# Editing an antibody Fv against a DUF411 domain-containing protein

Target sequence: MINKYLKIAVVMLLSPAFANANEHNHADNHDVTPLELIVYKTPTCGCCKKWITHIEDKGIVAHSKDFRNIGNIKTKYGIKPNYRSCHTAVSRNGFAFEGHIPAKFIQQFLSEEHPNAIGLSVPAMPVGSPGMEVDDRFMPYNVLILFKDGTSKVYAKVKTYEEQF

Starting Fv (chains H: and L:, each numbered sequentially; unprefixed residues are the target's): VH: QVQLVQSGAEVKKPGASVKVSCKASGYTFFGLLLHWVRQAPGQRLEWMGWIDPFDGKTKYSQKFQGRVTITRDTSASTAYMELSSLRSEDTAVYYCAGVSHAFGDSSGFFYWGQGTLVTVSS VL: DIQMTQSPSTLSASVGDRVTITCRASQSIDEYLAWYQQKPGKAPKLLIYDASTLQSGVPSRFSGSGSGTEFTLTISSLQPDDFATYYCQQYDDLPYTFGQGTKVEIK

Computed backbone of the complex, before any changes:
Amino acid sequence: MINKYLKIAVVMLLSPAFANANEHNHADNHDVTPLELIVYKTPTCGCCKKWITHIEDKGIVAHSKDFRNIGNIKTKYGIKPNYRSCHTAVSRNGFAFEGHIPAKFIQQFLSEEHPNAIGLSVPAMPVGSPGMEVDDRFMPYNVLILFKDGTSKVYAKVKTYEEQF
Amino acid sequence: QVQLVQSGAEVKKPGASVKVSCKASGYTFFGLLLHWVRQAPGQRLEWMGWIDPFDGKTKYSQKFQGRVTITRDTSASTAYMELSSLRSEDTAVYYCAGVSHAFGDSSGFFYWGQGTLVTVSS
Amino acid sequence: DIQMTQSPSTLSASVGDRVTITCRASQSIDEYLAWYQQKPGKAPKLLIYDASTLQSGVPSRFSGSGSGTEFTLTISSLQPDDFATYYCQQYDDLPYTFGQGTKVEIK
Repeated sequence: MINKYLKIAVVMLLSPAFANANEHNHADNHDVTPLELIVYKTPTCGCCKKWITHIEDKGIVAHSKDFRNIGNIKTKYGIKPNYRSCHTAVSRNGFAFEGHIPAKFIQQFLSEEHPNAIGLSVPAMPVGSPGMEVDDRFMPYNVLILFKDGTSKVYAKVKTYEEQF
Repeated sequence: QVQLVQSGAEVKKPGASVKVSCKASGYTFFGLLLHWVRQAPGQRLEWMGWIDPFDGKTKYSQKFQGRVTITRDTSASTAYMELSSLRSEDTAVYYCAGVSHAFGDSSGFFYWGQGTLVTVSS
Repeated sequence: DIQMTQSPSTLSASVGDRVTITCRASQSIDEYLAWYQQKPGKAPKLLIYDASTLQSGVPSRFSGSGSGTEFTLTISSLQPDDFATYYCQQYDDLPYTFGQGTKVEIK
């Protein structure tokens, strides 16, 4: 399929976009620069596409990068297997957002100071999380903050579908 | 961890169809990409196709196109493989095999069902 | 279709031996190759993916190497649990294809 191109594209695609985005990081006014994420996913991941729609509806600019194997990306950002999901989003300043995280927690996290964090994770694909809607089903889940030392803790508890918005 | 449990062995006559089920238990049916692989006695493994249980999207091996249908029932966390117009050379153990979407739709198979023997006797 | 050719077909070895199994692809598959172990009456078990990455829970005596068209599975010191049939599989292009298998037998 396209696996031959994934390894080359992963290496080559990370540099130019981040360099340009960083030039807009003035101290003047953060409200004029929308949040941007690079979203690493597979080409066929339908729930990933729906999650992208969710974050875009909340004002986040998503730049998807499609690869048939994204395990190398997760390893690069220090995301251990037990915290992994179907996609990995990365902010300009290098935080990772793993899985079907509600946009509001991404926005909240990026407005805070987290010197020891990798970012956030919603492990697996909980039914009812943003982009994982299956009929009226909802599985309560935790949003985890991941730390560089390999530990984690609960950042937010999501008990109902409505709490995601 | 992920467990894949398949339906029991089947004996079929040539020209019939068989439908093998694969129930995902443990954590998430929708987080997997599910493949079907068969192994005839003394032969190598042979890939048949895959399904994404979330949206039902499928891909089939060209060899089986027109005879294989892969489906799923989201309420039962179960995928199905149906093979029609059975011949004696379709006698094989049929496996469902899974991989987390985190590894993509082109990867090795991390989870395997126990296999379903289908015997086609003339 | 990408043809996968394993050698040897059968290999006799003793506990403690270093065992090497090779897999050749009919065209470059980069490192999109997996190795499986299969025992009689059982499903295959993933050992190695992406040519050289050891699956979680697989003993470190197993290792994989290679890229392009030539790949090797090595068992550094064969154990009694390792007598089985081994298959390589490419996942670079559809249809995914498997090698013929290598049966590792007790000498």

All structures and binding effects here are computed predictions, not measurements.

## H:F103Q

Would H:F103Q in CDR-H3 disrupt binding to the target?

Result: No, it is predicted to enhance binding, and this variant becomes the template. The starting Fv cannot be placed reliably on the target, while the variant can, with H:Q103 grazing N69. A polar amide may suit this spot better than a hydrophobic ring, though so faint a contact explains little.

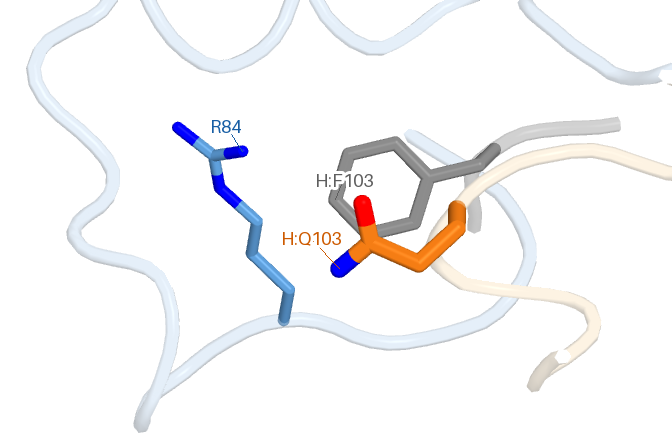
H:F103Q near R84, with the old side chain gray, the new one orange and the target's residues blue. The close-ups each come from a single predicted structure, whose polar contacts are dashed; the text counts only contacts that most of the models share.

## H:T28V, H:F30L and H:F54L

Would you keep or drop a variant with H:T28V and H:F30L in CDR-H1 and H:F54L in CDR-H2?

Result: Drop it; predicted binding suffers badly, and the pose becomes uncertain. In the template, H:T28 only brushes M125, but H:F30 rests against V127 and V134, and H:F54 against C47, K50, M132 and V134. Leucines may cover this largely hydrophobic surface less well than broad rings, though no edit can be blamed individually.

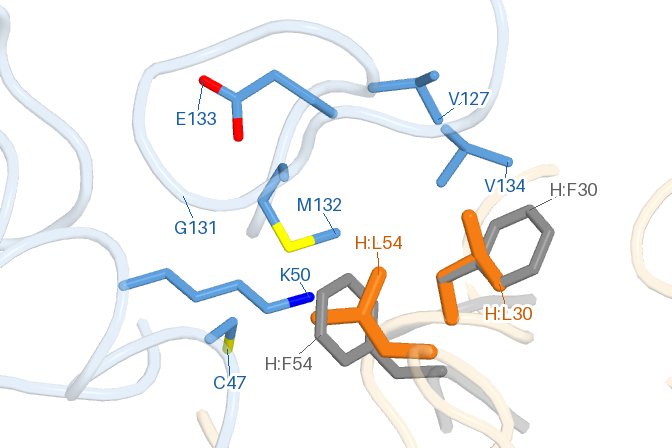
H:F54L and H:F30L near C47, K50, V127, M132 and V134.

## H:G31A, H:L34I and H:F54Y

What does combining H:F54Y with the CDR-H1 edits H:G31A and H:L34I do to affinity?

Result: It reduces predicted affinity, so the template stays. H:G31 had skimmed M125, and H:L34 had no lasting contact. Tyrosine keeps the ring at H:54 but adds a hydroxyl that may be awkward to bury. With three edits and no dependable pose, the cause remains open.

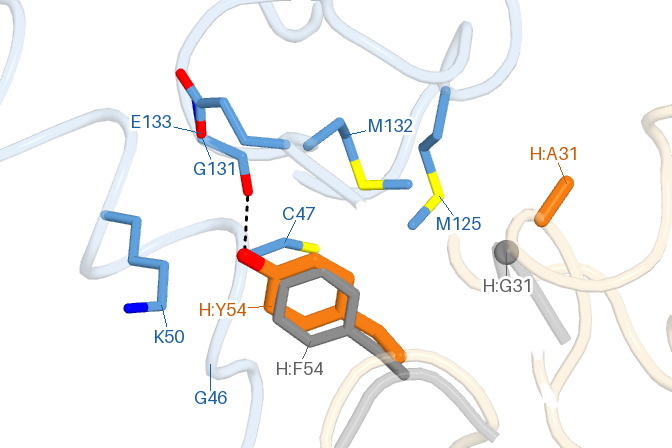
H:F54Y and H:G31A near C47, K50, M125 and M132.

## H:F54I and H:F109L

Would a variant with H:F54I and the CDR-H3 edit H:F109L outcompete the template?

Result: No, it is predicted to lose, and it is set aside. Again the docking is uncertain. H:F109 has no steady hold on the target, so suspicion falls on replacing the flat H:F54 ring with branched isoleucine, although H:F109 could be supporting its own loop.

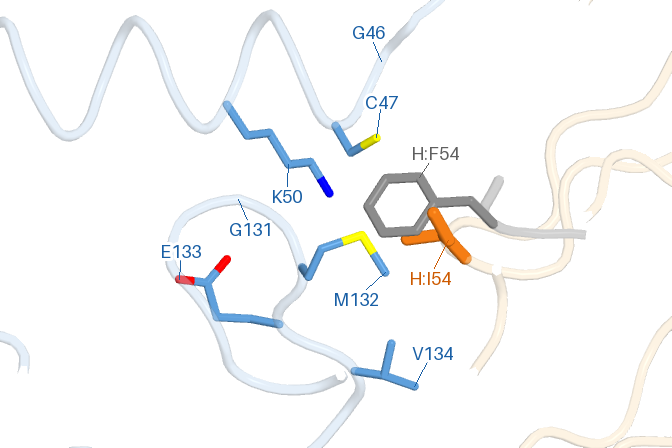
H:F54I near C47, K50, M132 and V134.

## H:G31Q, H:S106A and L:E31D

In short, what is the expected effect of H:G31Q, H:S106A and L:E31D together?

Result: They are expected to enhance binding, and all three enter the template. H:Q31 lies against A124, offering surface that glycine lacks. In CDR-H3, H:S106 had only grazed R68, whereas H:A106 leans on it and forms a backbone-to-backbone hydrogen bond. Neither residue at L:31, in CDR-L1, holds the target.

Elsewhere, H:H101 meets M125 and the H:Q103 backbone bonds to that of I70, while the H:T74 bond to R137 and the L:Y32 contact with R68 disappear. CDR-H3 may be better seated, but the credit belongs to the group.

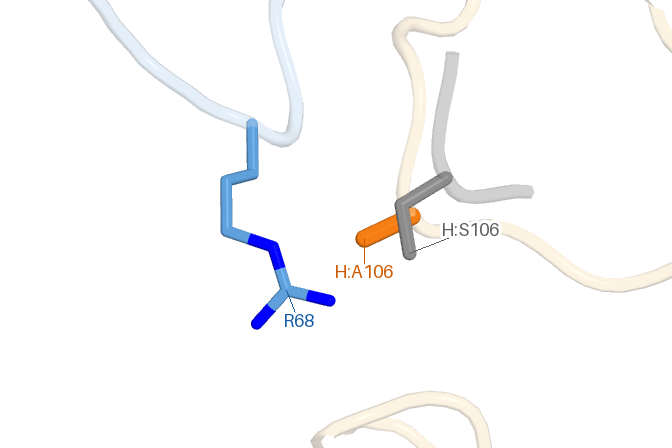
H:S106A beside R68.

## H:D52E and H:S100P

Would adding H:D52E in CDR-H2 and H:S100P in CDR-H3 improve our hit?

Result: Yes, a predicted improvement, and both are carried forward. H:E52 just brushes T44, as the aspartate did, and neither residue at H:100 makes steady contact. However, H:W50 and H:D105 now close against T44, while H:A102 eases away from R84. The benefit looks indirect, perhaps because proline restricts the shape of CDR-H3, though the edits are not tested separately.

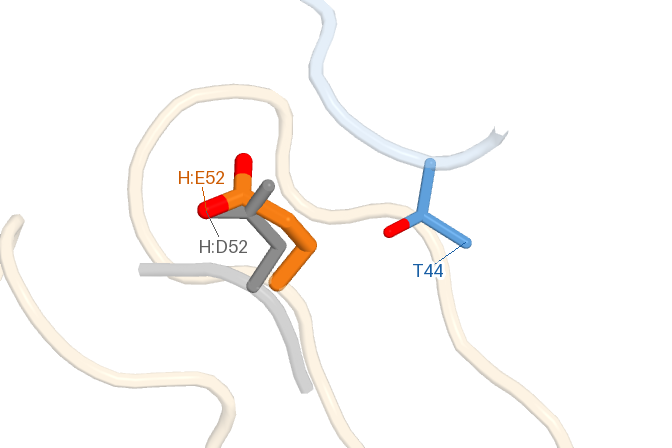
H:D52E beside T44.

## H:Q103F

Would restoring phenylalanine with H:Q103F disrupt binding?

Result: Yes, predicted binding is severely disrupted, and glutamine stays. The H:Q103 backbone hydrogen-bonds to the backbones of I70 and G71, where a target loop enters a helix. Phenylalanine keeps only the I70 bond. The ring probably hinders a close fit, showing how a side chain can matter even when the bonds run through the backbone.

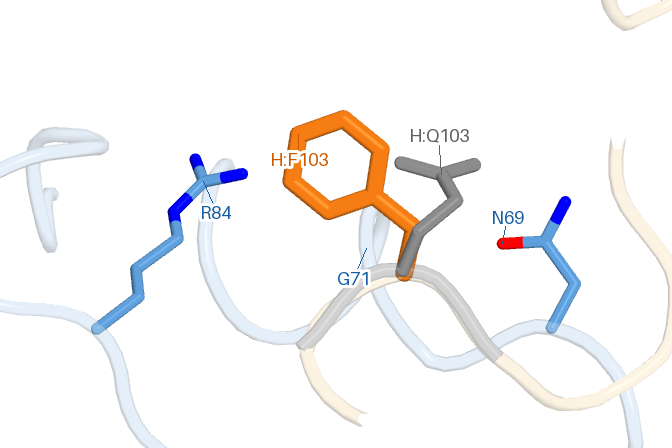
H:Q103F near N69, G71 and R84.

## H:D105E, L:D50V and L:D92S

Would you keep or drop a variant with H:D105E, L:D50V and L:D92S?

Result: Drop it; predicted binding suffers greatly. In CDR-H3, H:E105 preserves the aspartate's contacts with T42, T44 and the R68 backbone, and adds packing against R68. In CDR-L2, valine loses the hydrogen bond from L:D50 to N69. In CDR-L3, serine keeps a backbone hydrogen bond with R68 but forfeits the L:D92 salt bridge. The bond between H:Q103 and G71 also goes. Removing two acids from this polar patch is a plausible cause, though neither is isolated.

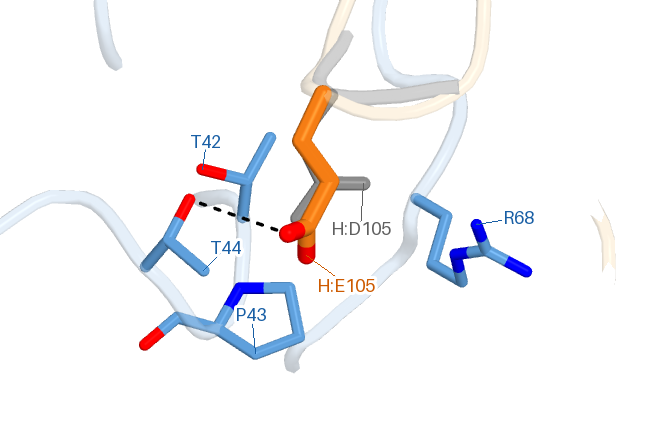
H:D105E near T42, P43, T44 and R68.

## H:A102W

What does H:A102W in CDR-H3 do to affinity?

Result: It sharply reduces predicted affinity, so alanine remains. H:A102 lightly touches I70, G71, K74, R84, S85 and C86. Tryptophan presses against R84, S85 and A124, and H:H101 gains contact with C45, but H:Q103 loses both backbone bonds. Those light touches probably mark a snug space, where added bulk displaces the loop.

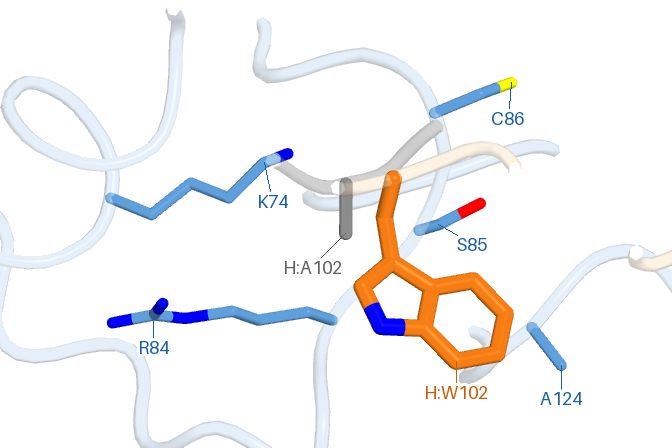
H:A102W near K74, R84, S85, C86 and A124.

## L:Y91L

Would the L:Y91L variant, edited in CDR-L3, outcompete the template?

Result: Yes, it is predicted to, and it becomes the template. Both residues make a backbone hydrogen bond with R68. Around them, R68 switches its salt bridge from L:D92 to H:D105 and gains a hydrogen bond from L:Y96, while H:D105 leaves T42. The smaller leucine may give neighboring side chains room to settle.

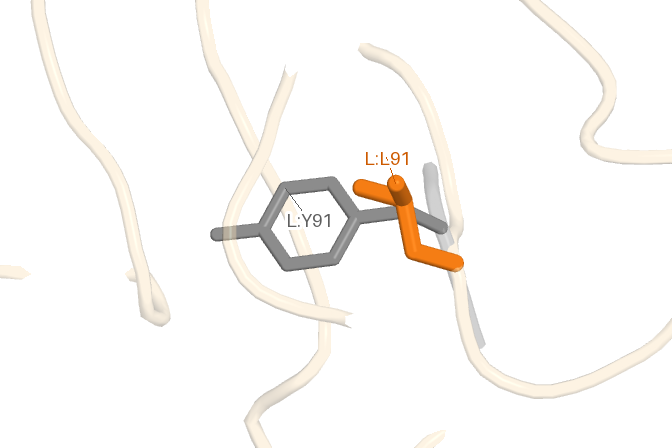
L:Y91L, with no target residue close enough to be drawn.

## H:Y27W, H:L33N and L:L91Q

What effect should we expect from L:L91Q with the CDR-H1 edits H:Y27W and H:L33N?

Result: They are expected to diminish binding, and none is kept. H:Y27 lies against V127 and M139, but tryptophan retains only M139. H:N33 trades leucine's packing against T44 for a hydrogen bond. L:Q91 keeps the backbone bond with R68, whose salt bridge returns to L:D92 as the L:Y96 bond vanishes. New contacts of H:D105 with T42 and H:A106 with N69 apparently do not compensate. Lost hydrophobic packing may contribute, but the edits cannot be separated.

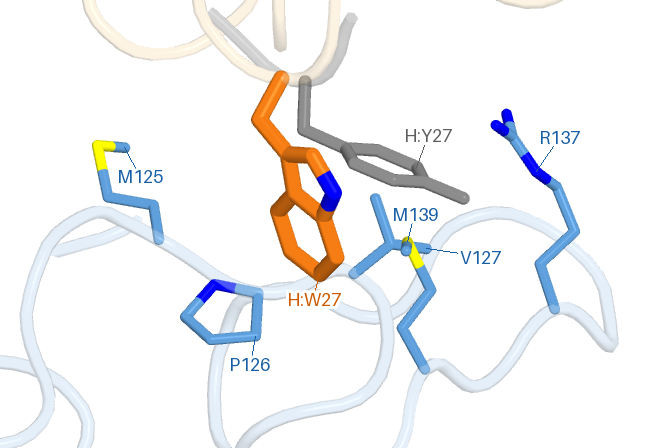
H:Y27W near M125, V127, R137 and M139.

## H:A106S

Would swapping the template for the H:A106S variant improve our hit?

Result: No, it is predicted to be a lateral change, so the template stands. Serine rests against R68 as alanine does and adds a backbone hydrogen bond with N69. H:D105 regains T42 and L:Y32 meets R68, which trades its links to the H:D105 acid and L:Y96 for the L:D92 salt bridge. Since that switch brings no net cost here, it may not explain the L:Y91L gain either.

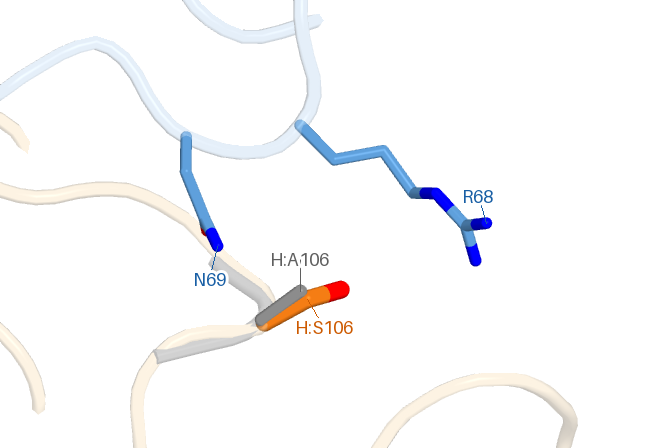
H:A106S near R68 and N69.

## H:F54P

Would H:F54P disrupt binding?

Result: Yes, the predicted disruption is large, and phenylalanine stays. Its ring spans M132 and the helix residues G46, C47 and K50, while proline reaches only M132. H:F30 also loses V134, H:Q31 loses M125, and H:W50 loses T44, despite new contacts for H:T74, H:H101 and H:A102. This single edit shows the position matters, probably through the ring's coverage, although proline may also distort CDR-H2.

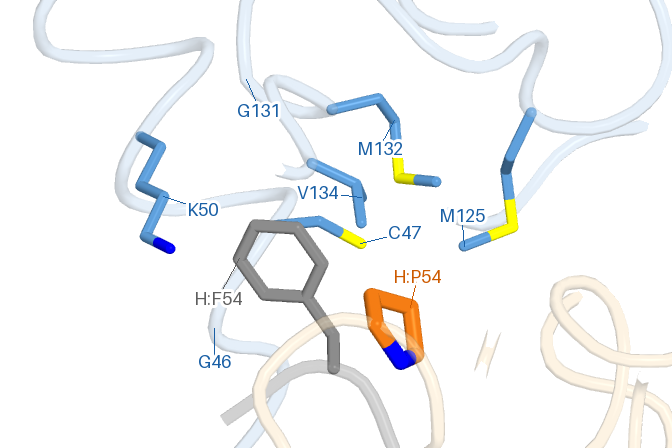
H:F54P near G46, C47, K50 and M132.

## H:F54P and L:Y32G

Would you keep or drop a variant pairing H:F54P with L:Y32G in CDR-L1?

Result: Drop it; predicted binding falls far below the template's, with no trustworthy pose. L:Y32 had only brushed R68 and N69. Because H:F54P is very costly alone, the glycine's own effect is unclear.

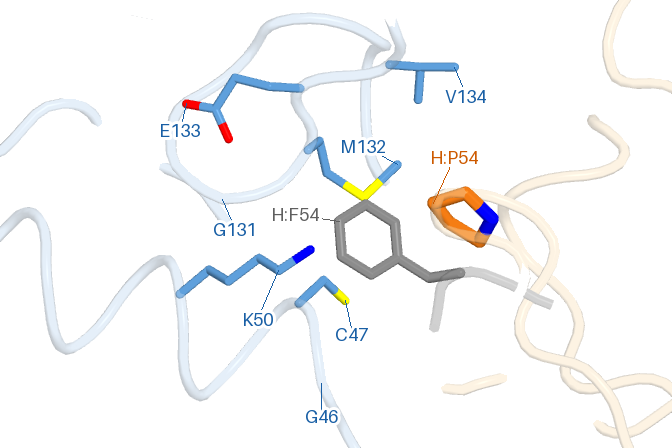
H:F54P near C47, K50, M132 and V134.

## The resulting design

The best design is the L:Y91L variant, which also carries H:G31Q, H:D52E, H:S100P, H:F103Q, H:A106 in place of serine, and L:E31D. It has a confidently modelled interface and is predicted to bind far better than the start.

Final sequence: VH: QVQLVQSGAEVKKPGASVKVSCKASGYTFFQLLLHWVRQAPGQRLEWMGWIEPFDGKTKYSQKFQGRVTITRDTSASTAYMELSSLRSEDTAVYYCAGVPHAQGDASGFFYWGQGTLVTVSS VL: DIQMTQSPSTLSASVGDRVTITCRASQSIDDYLAWYQQKPGKAPKLLIYDASTLQSGVPSRFSGSGSGTEFTLTISSLQPDDFATYYCQQLDDLPYTFGQGTKVEIK

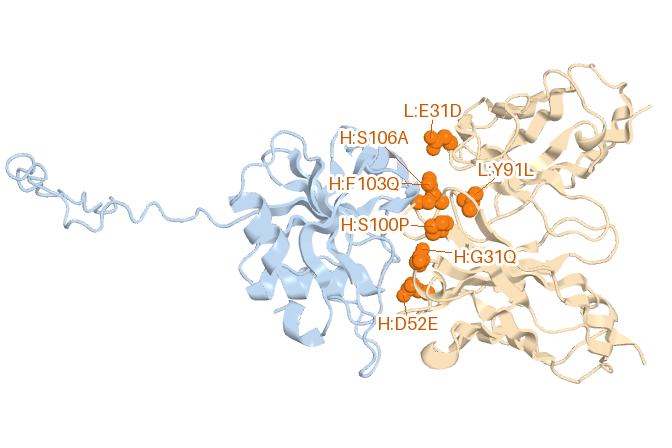
The whole final complex, with the target pale blue, the binder pale orange and side chains that differ from the start as orange spheres.

## What this target wants from a binder

The predictions favor aromatic cover for the target's hydrophobic surface. The clearest case is H:F54 across G46, C47, K50 and M132, as every variant replacing it fares worse. Alongside it, H:F30 covers V127, M132 and V134, and H:Y27 covers V127 and M139. H:Q31 meets A124 and M125, while H:L33 and H:W50 rest against T44.

They also favor a closely seated CDR-H3, with H:H101 against C45 and C86, a small residue at H:102, and glutamine at H:103, whose backbone bonds to I70 and G71. Alanine and serine serve about equally at H:106.

Around R68 and N69, the favored design supplies polar partners: H:D105, L:D92 and L:Y96 for the arginine, and L:D50 and H:S107 for the asparagine. Leucine is preferred to tyrosine at L:91.

The predictions argue against tryptophan at H:102, phenylalanine at H:103 and proline at H:54. More tentatively, they discourage stripping the light chain of its acids at L:50 and L:92.